Q: What are the sequences, and how does the starting design sit?

A: The target is the actinomycete ribosomal silencing factor RsfS: MRPAPEPVSGAEGAGGLAERIAAIASDRKAEDIRVLEVGDLVGYTDQFVICTGNTERHTKAIHDAIYRELKDEGLMPRRVEGDREARWILMDYLECVIHIFTPEARGYYRLEQLWGEAPARAVD

The starting minibinder is: GLKKIAKKIAKFLENMPLKDQVIFLIVYGILSDEEVFEKVLKKQSKEVLESVVEEAEKLEKEDFKKMAKKAKKVAKKVIKKIEEKQ

Co-folded model of the target and the binder:
């Protein structure tokens, strides 16, 4: 029993899609959520959202929550990669790209360190 | 444009250890379109490109198949072009 959709006022007081995604991930207990400003290096997207799920099952659950909630808001990713193995799941929403890692995969790839000159901020 | 981005990335990577350069390029490959990625790889030495192929082969065995396939495909294409000039 859901009321009719109404304009959502939450985005007006904060950032855009990346902040919405970070909030969904936080609600699903994702750890170490970071938003990196990468547009200068990558060229087709503005931001990475990077977070950690403790296991492959947890990364999948974070992915599923993001996918469902954004779909309910009319947003679909252009592509999703890695969701079968779920050690690293990439969700491309054009203006931002979400990276969901297990701890081992996050430590191996070290995206924050490799894009270390991009502005970054922590979220919860 | 594309030439500017490729040059910027090459300069950014030049002071990193080889492993870090290779990981950056593999990740960059899945995040960029193939045309951009090829131009970025054309600024790299044959040694770096061969290391990208080697690391991509390891990642392919360890469940990162889409990312590894793209990196391997484009790096091998660029290596072939280098060798054709010799």
């Amino acid at each position: 029993m859901r009321p009719a959709p109404e304009p959502v006022s939450g985005a007006e007081g904060a950032g855009g899609l990346a902040e919405r995604i970070a909030a969904i991930a936080s609600d699903r207990k994702a750890e170490d959520i970071r938003v990196l400003e990468v547009g200068d290096l990558v060229g087709y997207t503005d931001q990475f959202v990077i977070c950690t799920g403790n296991t492959e099952r947890h990364t999948k659950a974070i992915h599923d929550a993001i996918y469902r909630e954004l779909k309910d808001e009319g947003l679909m990713p252009r592509r999703v990669e890695g969701d079968r193995e779920a050690r690293w799941i990439l969700m491309d929403y054009l203006e931002c790209v979400i990276h969901i890692f297990t701890p081992e995969a996050r430590g191996y790839y070290r995206l924050e360190q490799l894009w270390g000159e991009a502005p970054a901020r922590a979220v919860d | 444009g594309l030439k500017k981005i490729a040059k910027k990335i090459a300069k950014f990577l030049e002071n990193m250890p080889l492993k870090d350069q290779v990981i950056f390029l593999i990740v960059y490959g899945i995040l960029s379109d193939e045309e951009v990625f090829e131009k970025v790889l054309k600024k790299q030495s044959k040694e770096v490109l061969e290391s990208v192929v080697e690391e991509a082969e390891k990642l392919e065995k360890e469940d990162f198949k889409k990312m590894a396939k793209k990196a391997k495909k484009v790096a091998k294409k660029v290596i072939k072009k280098i060798e054709e000039k010799q």

All structures and binding outcomes here are computed rather than measured. The binder's second helix lays I23, F24, V27 and L31 across a hydrophobic target surface including F48, W88, Y109, L114 and W115. Binder D20 forms a salt bridge with target R110, while binder F64 and M67 rest against target W88.

Q: What does I23W/K66R do?

A: It is predicted to impair binding. In helix 2, tryptophan keeps target Y109 but trades L114 for Y108. In helix 5, arginine gains a salt bridge with target E81. The bulky ring may fit poorly, though neither substitution is isolated. The starting design remains the parent.

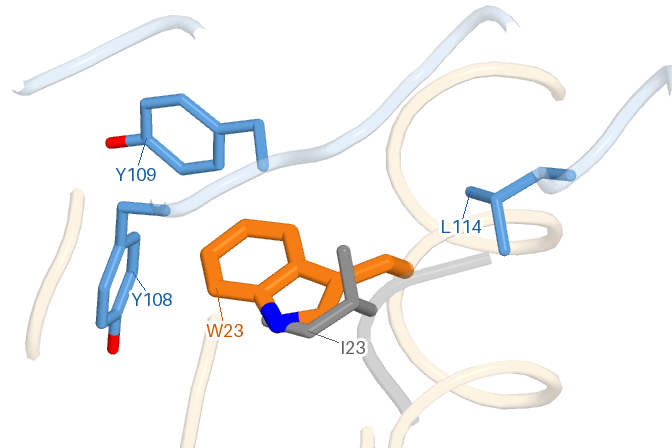
I23W beside target Y108, Y109 and L114, with the old side chain gray, the new one orange and target residues blue. Throughout, dashed lines are the polar contacts of just the one model drawn; some don't hold up in repeat predictions, and the text doesn't count them.

Q: And F24L/F64Y?

A: This candidate ranks lower. Phenylalanine 24 lies against target L114 and W115, whereas the smaller leucine only grazes L114. Tyrosine at loop position 64 has little hold on target W88. Either loss could matter.

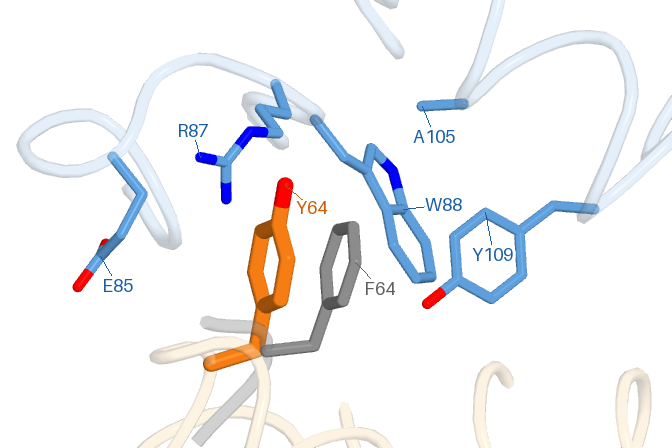
F64Y near target E85, R87 and W88.

Q: What about L31F, in helix 2?

A: Predicted binding is essentially unchanged. Phenylalanine keeps leucine's contacts with target Y44, F48 and V97 and adds V42. The patch seems to accept a larger hydrophobic group without rewarding it.

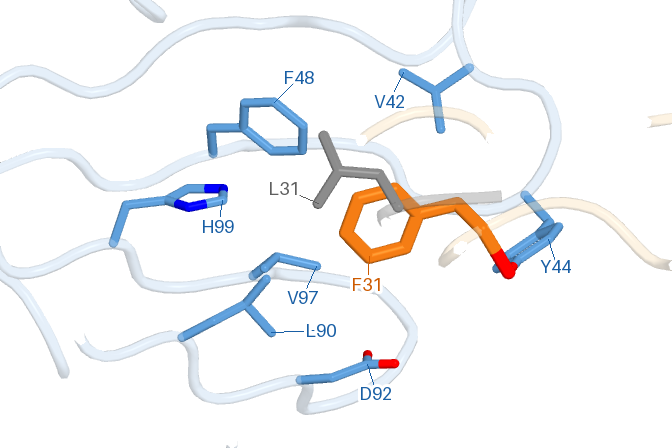
L31F among target V42, Y44, F48 and V97.

Q: How does L31I/L59F fare?

A: It scores about level with the parent. Isoleucine retains target F48 and V97 but loses Y44, while phenylalanine in helix 4 reaches target W88 as well as Y109. The changes may offset each other, or both may matter little.

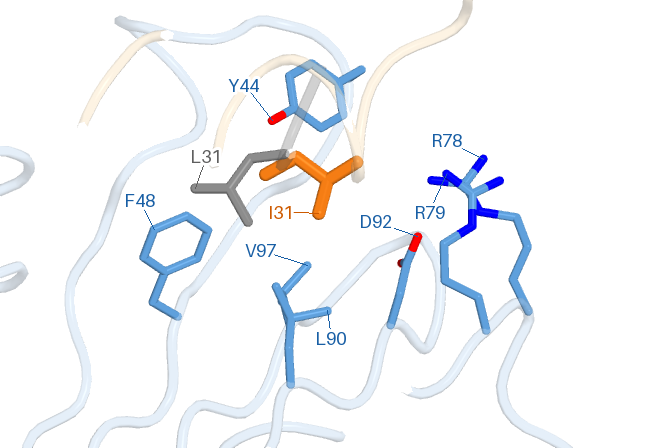
L31I near target Y44, F48 and V97.

Q: And E55R, also in helix 4?

A: The ranking hardly moves. Glutamate only brushes target Y108, while arginine lies against it and forms a hydrogen bond. Such peripheral bonds compete with water, which may limit their value.

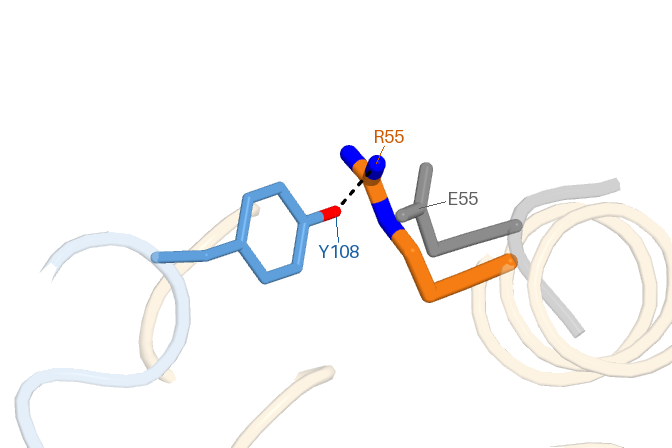
E55R beside target Y108.

Q: What does F64Y do alone?

A: It leaves predicted binding about the same. Tyrosine keeps target W88, adds a hydrogen bond to its backbone and touches G82. That points to F24L as the likelier liability in the earlier pair.

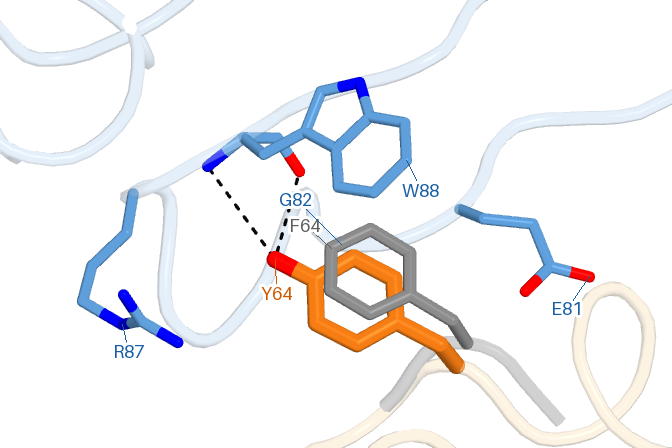
F64Y near target E81, G82 and W88, with the old binder laid onto the new pose.

Q: What about M67L, in helix 5?

A: It ranks alongside the parent. Methionine meets target W88, whereas the shorter, branched leucine meets E81 instead. That particular contact with W88 appears dispensable here.

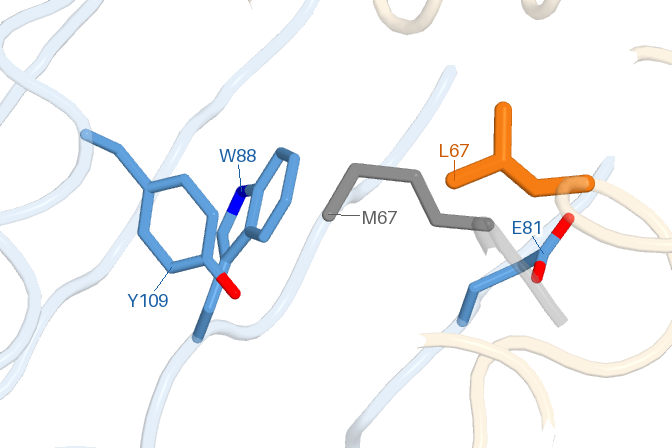
M67L near target E81 and W88.

Q: And F64L?

A: Predicted binding is greatly improved, and this candidate becomes the parent. Leucine keeps target W88 and adds E81 and G82. Helix 2 also gains contacts: binder V27 with target F48, binder Y28 with target W115, and binder L31 with target V42. A compact, nonaromatic side chain may let the whole binder settle more snugly than either ring allows.

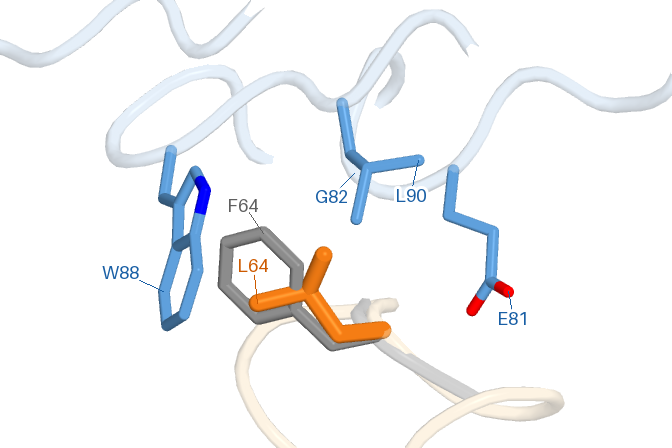
F64L near target E81, G82, W88 and L90, with the old binder laid onto the new pose.

Q: What happens with L31E?

A: It scores far below the parent. Leucine here touches target V42, T45, F48 and W115. Glutamate gives these up, lying against target Y44 and forming a salt bridge with R78, close to the like-charged D92. The bridge probably cannot repay the lost hydrophobic burial.

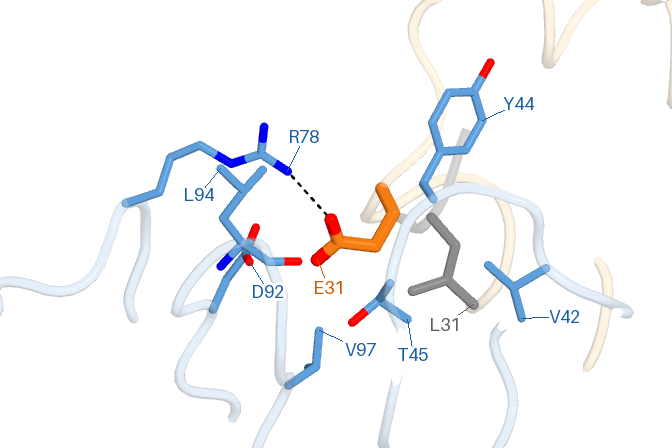
L31E near target V42, Y44, T45, R78 and D92.

Q: And M16Y/M67H?

A: Predicted binding is sharply reduced. Tyrosine, in the loop before helix 2, keeps target L114 and hydrogen-bonds to E117. Histidine bonds to target R79 and E81 but leaves W88. Binder I23 and L31 also lose target L114 and W115, respectively. Since M67L gives up W88 without penalty, this wider loosening may matter more, though either substitution could cause it.

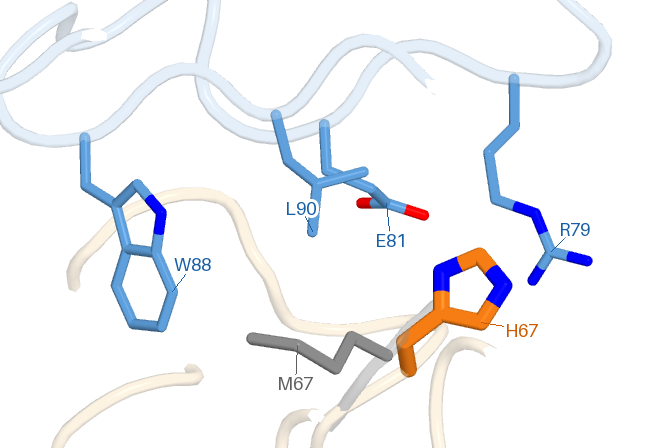
M67H near target R79, E81 and W88.

Q: What about V27W/L64T?

A: It ranks far lower, with no reliable binding arrangement predicted. In the parent, binder V27 nestles among target F48, W88, L111 and W115, where tryptophan plausibly lacks room. Threonine also makes position 64 more polar beside target W88. Their effects cannot be separated.

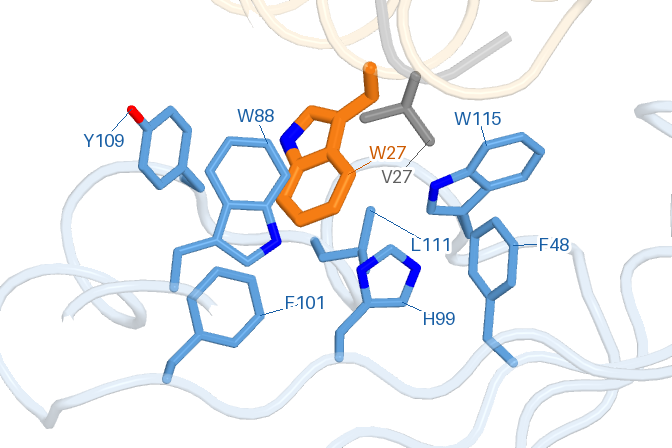
V27W among target F48, W88, L111 and W115.

Q: How does F12Y fare, in helix 1?

A: Predicted binding holds steady. Phenylalanine rests against target A118 and R121, while tyrosine merely skims L114. Those contacts at the edge seem to contribute little.

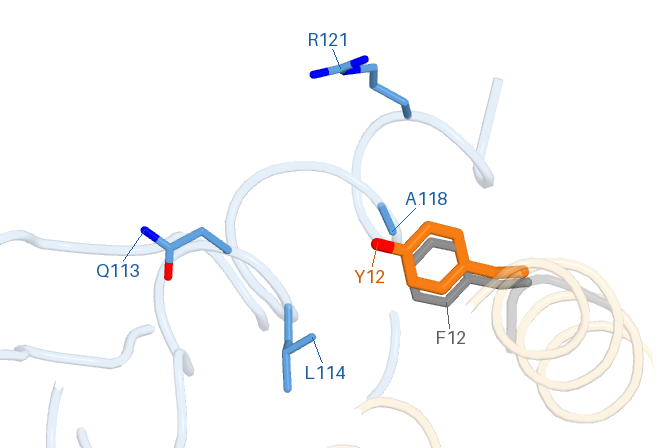
F12Y near target L114, A118 and R121.

Q: And D33P/L64E?

A: This pair is predicted to impair binding severely, and its placement is uncertain. Binder D33, in a loop, has only a glancing contact with target Y44, but proline could distort the backbone. Glutamate replaces leucine with a negative charge beside target E81 and W88. Either could be responsible.

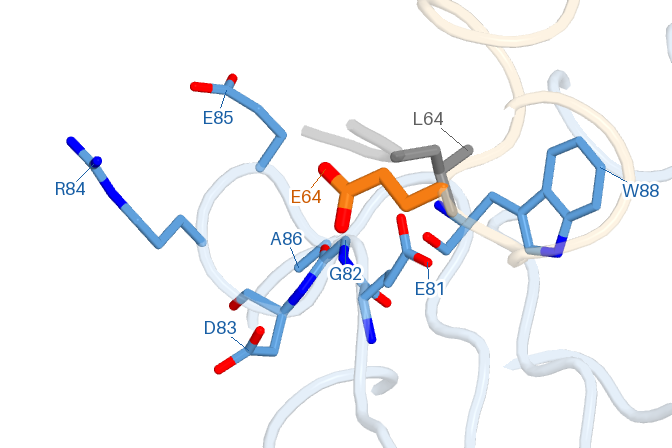
L64E near target E81, G82 and W88, with the variant laid onto the earlier design's pose.

Q: What does L31F/E62Y do?

A: It scores below the parent. Phenylalanine touches target Y44, F48 and V97 but loses leucine's hold on V42, T45 and W115. In helix 4, tyrosine replaces a salt bridge to target R87 with simple contact. L31F is neutral in the starting design, but this parent sits differently, so E62Y cannot take sole blame.

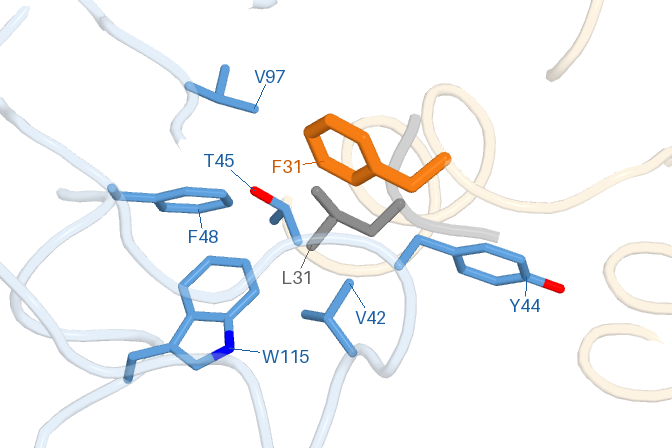
L31F near target V42, Y44, F48, V97 and W115.

Q: And D63G/K66E?

A: It is predicted to improve binding and becomes the parent. Glycine keeps the loop's backbone hydrogen bond with target G82, sheds contacts with R84 and E85, and removes a negative charge near D83. Glutamate 66, like lysine, touches target E81 and keeps a backbone-mediated hydrogen bond with it. Relief of repulsion at 63 is a plausible explanation, but neither substitution is isolated.

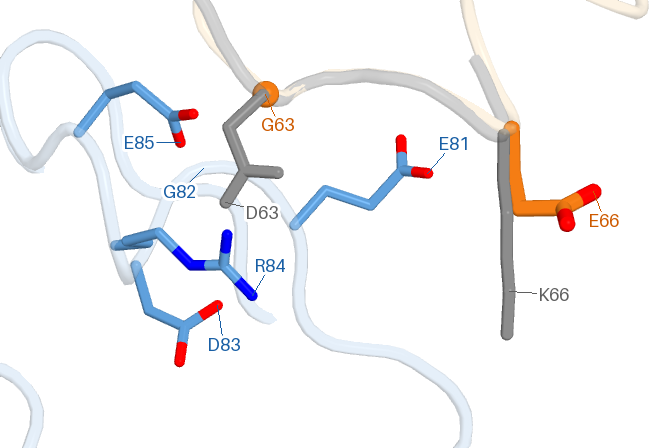
D63G/K66E beside target E81, G82, D83, R84 and E85.

Q: What about F24Y/L59W?

A: It ranks far below the parent. Tyrosine keeps target L114 and W115 but loses A118, while tryptophan touches target W88 and Y109 just as leucine does. Binder V27 loses target F48, and helix 1 loses target R121 and A122. The added hydroxyl or bulk may shift the binder, but the contacts do not settle which.

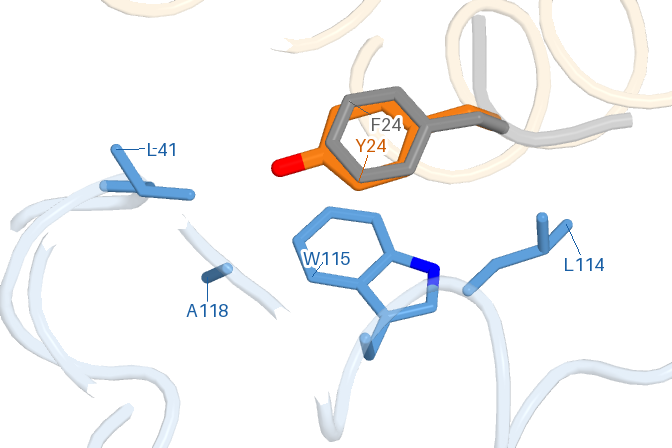
F24Y near target L41, L114, W115 and A118.

Q: Which design is best overall?

A: The one carrying D63G/F64L/K66E, which ranks far above the start and has a confidently predicted interface: GLKKIAKKIAKFLENMPLKDQVIFLIVYGILSDEEVFEKVLKKQSKEVLESVVEEAEKLEKEGLKEMAKKAKKVAKKVIKKIEEKQ

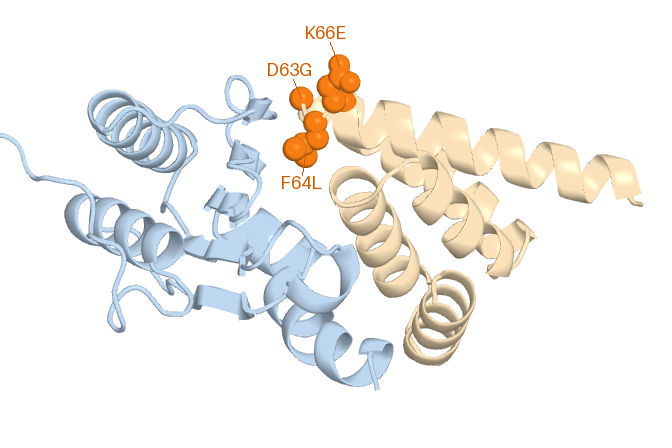
The final complex, with the target pale blue, the binder pale orange and side chains that differ from the start as orange spheres.

Q: What does this target want from a binder?

A: The predictions favor a hydrophobic helix face against target F48, W88, Y109, L114 and W115: isoleucine at binder position 23, phenylalanine at 24, a small valine at 27 and an uncharged, hydrophobic residue such as leucine at 31. The clearest predicted gain comes from leucine rather than an aromatic ring at 64, beside target W88.

Around this core, the best design has backbone hydrogen bonds with target E81 and G82, with glycine at binder 63 and glutamate at 66 favored as a pair. Binder D20 and E62 form salt bridges with target R110 and R87.

The predictions argue against a charge at 31 and against trading hydrophobic contact for extra polar bonds. Tryptophan at 23, 27 or 59, leucine or tyrosine at 24, and threonine or glutamate at 64 also look unfavorable, though that evidence comes only from paired substitutions.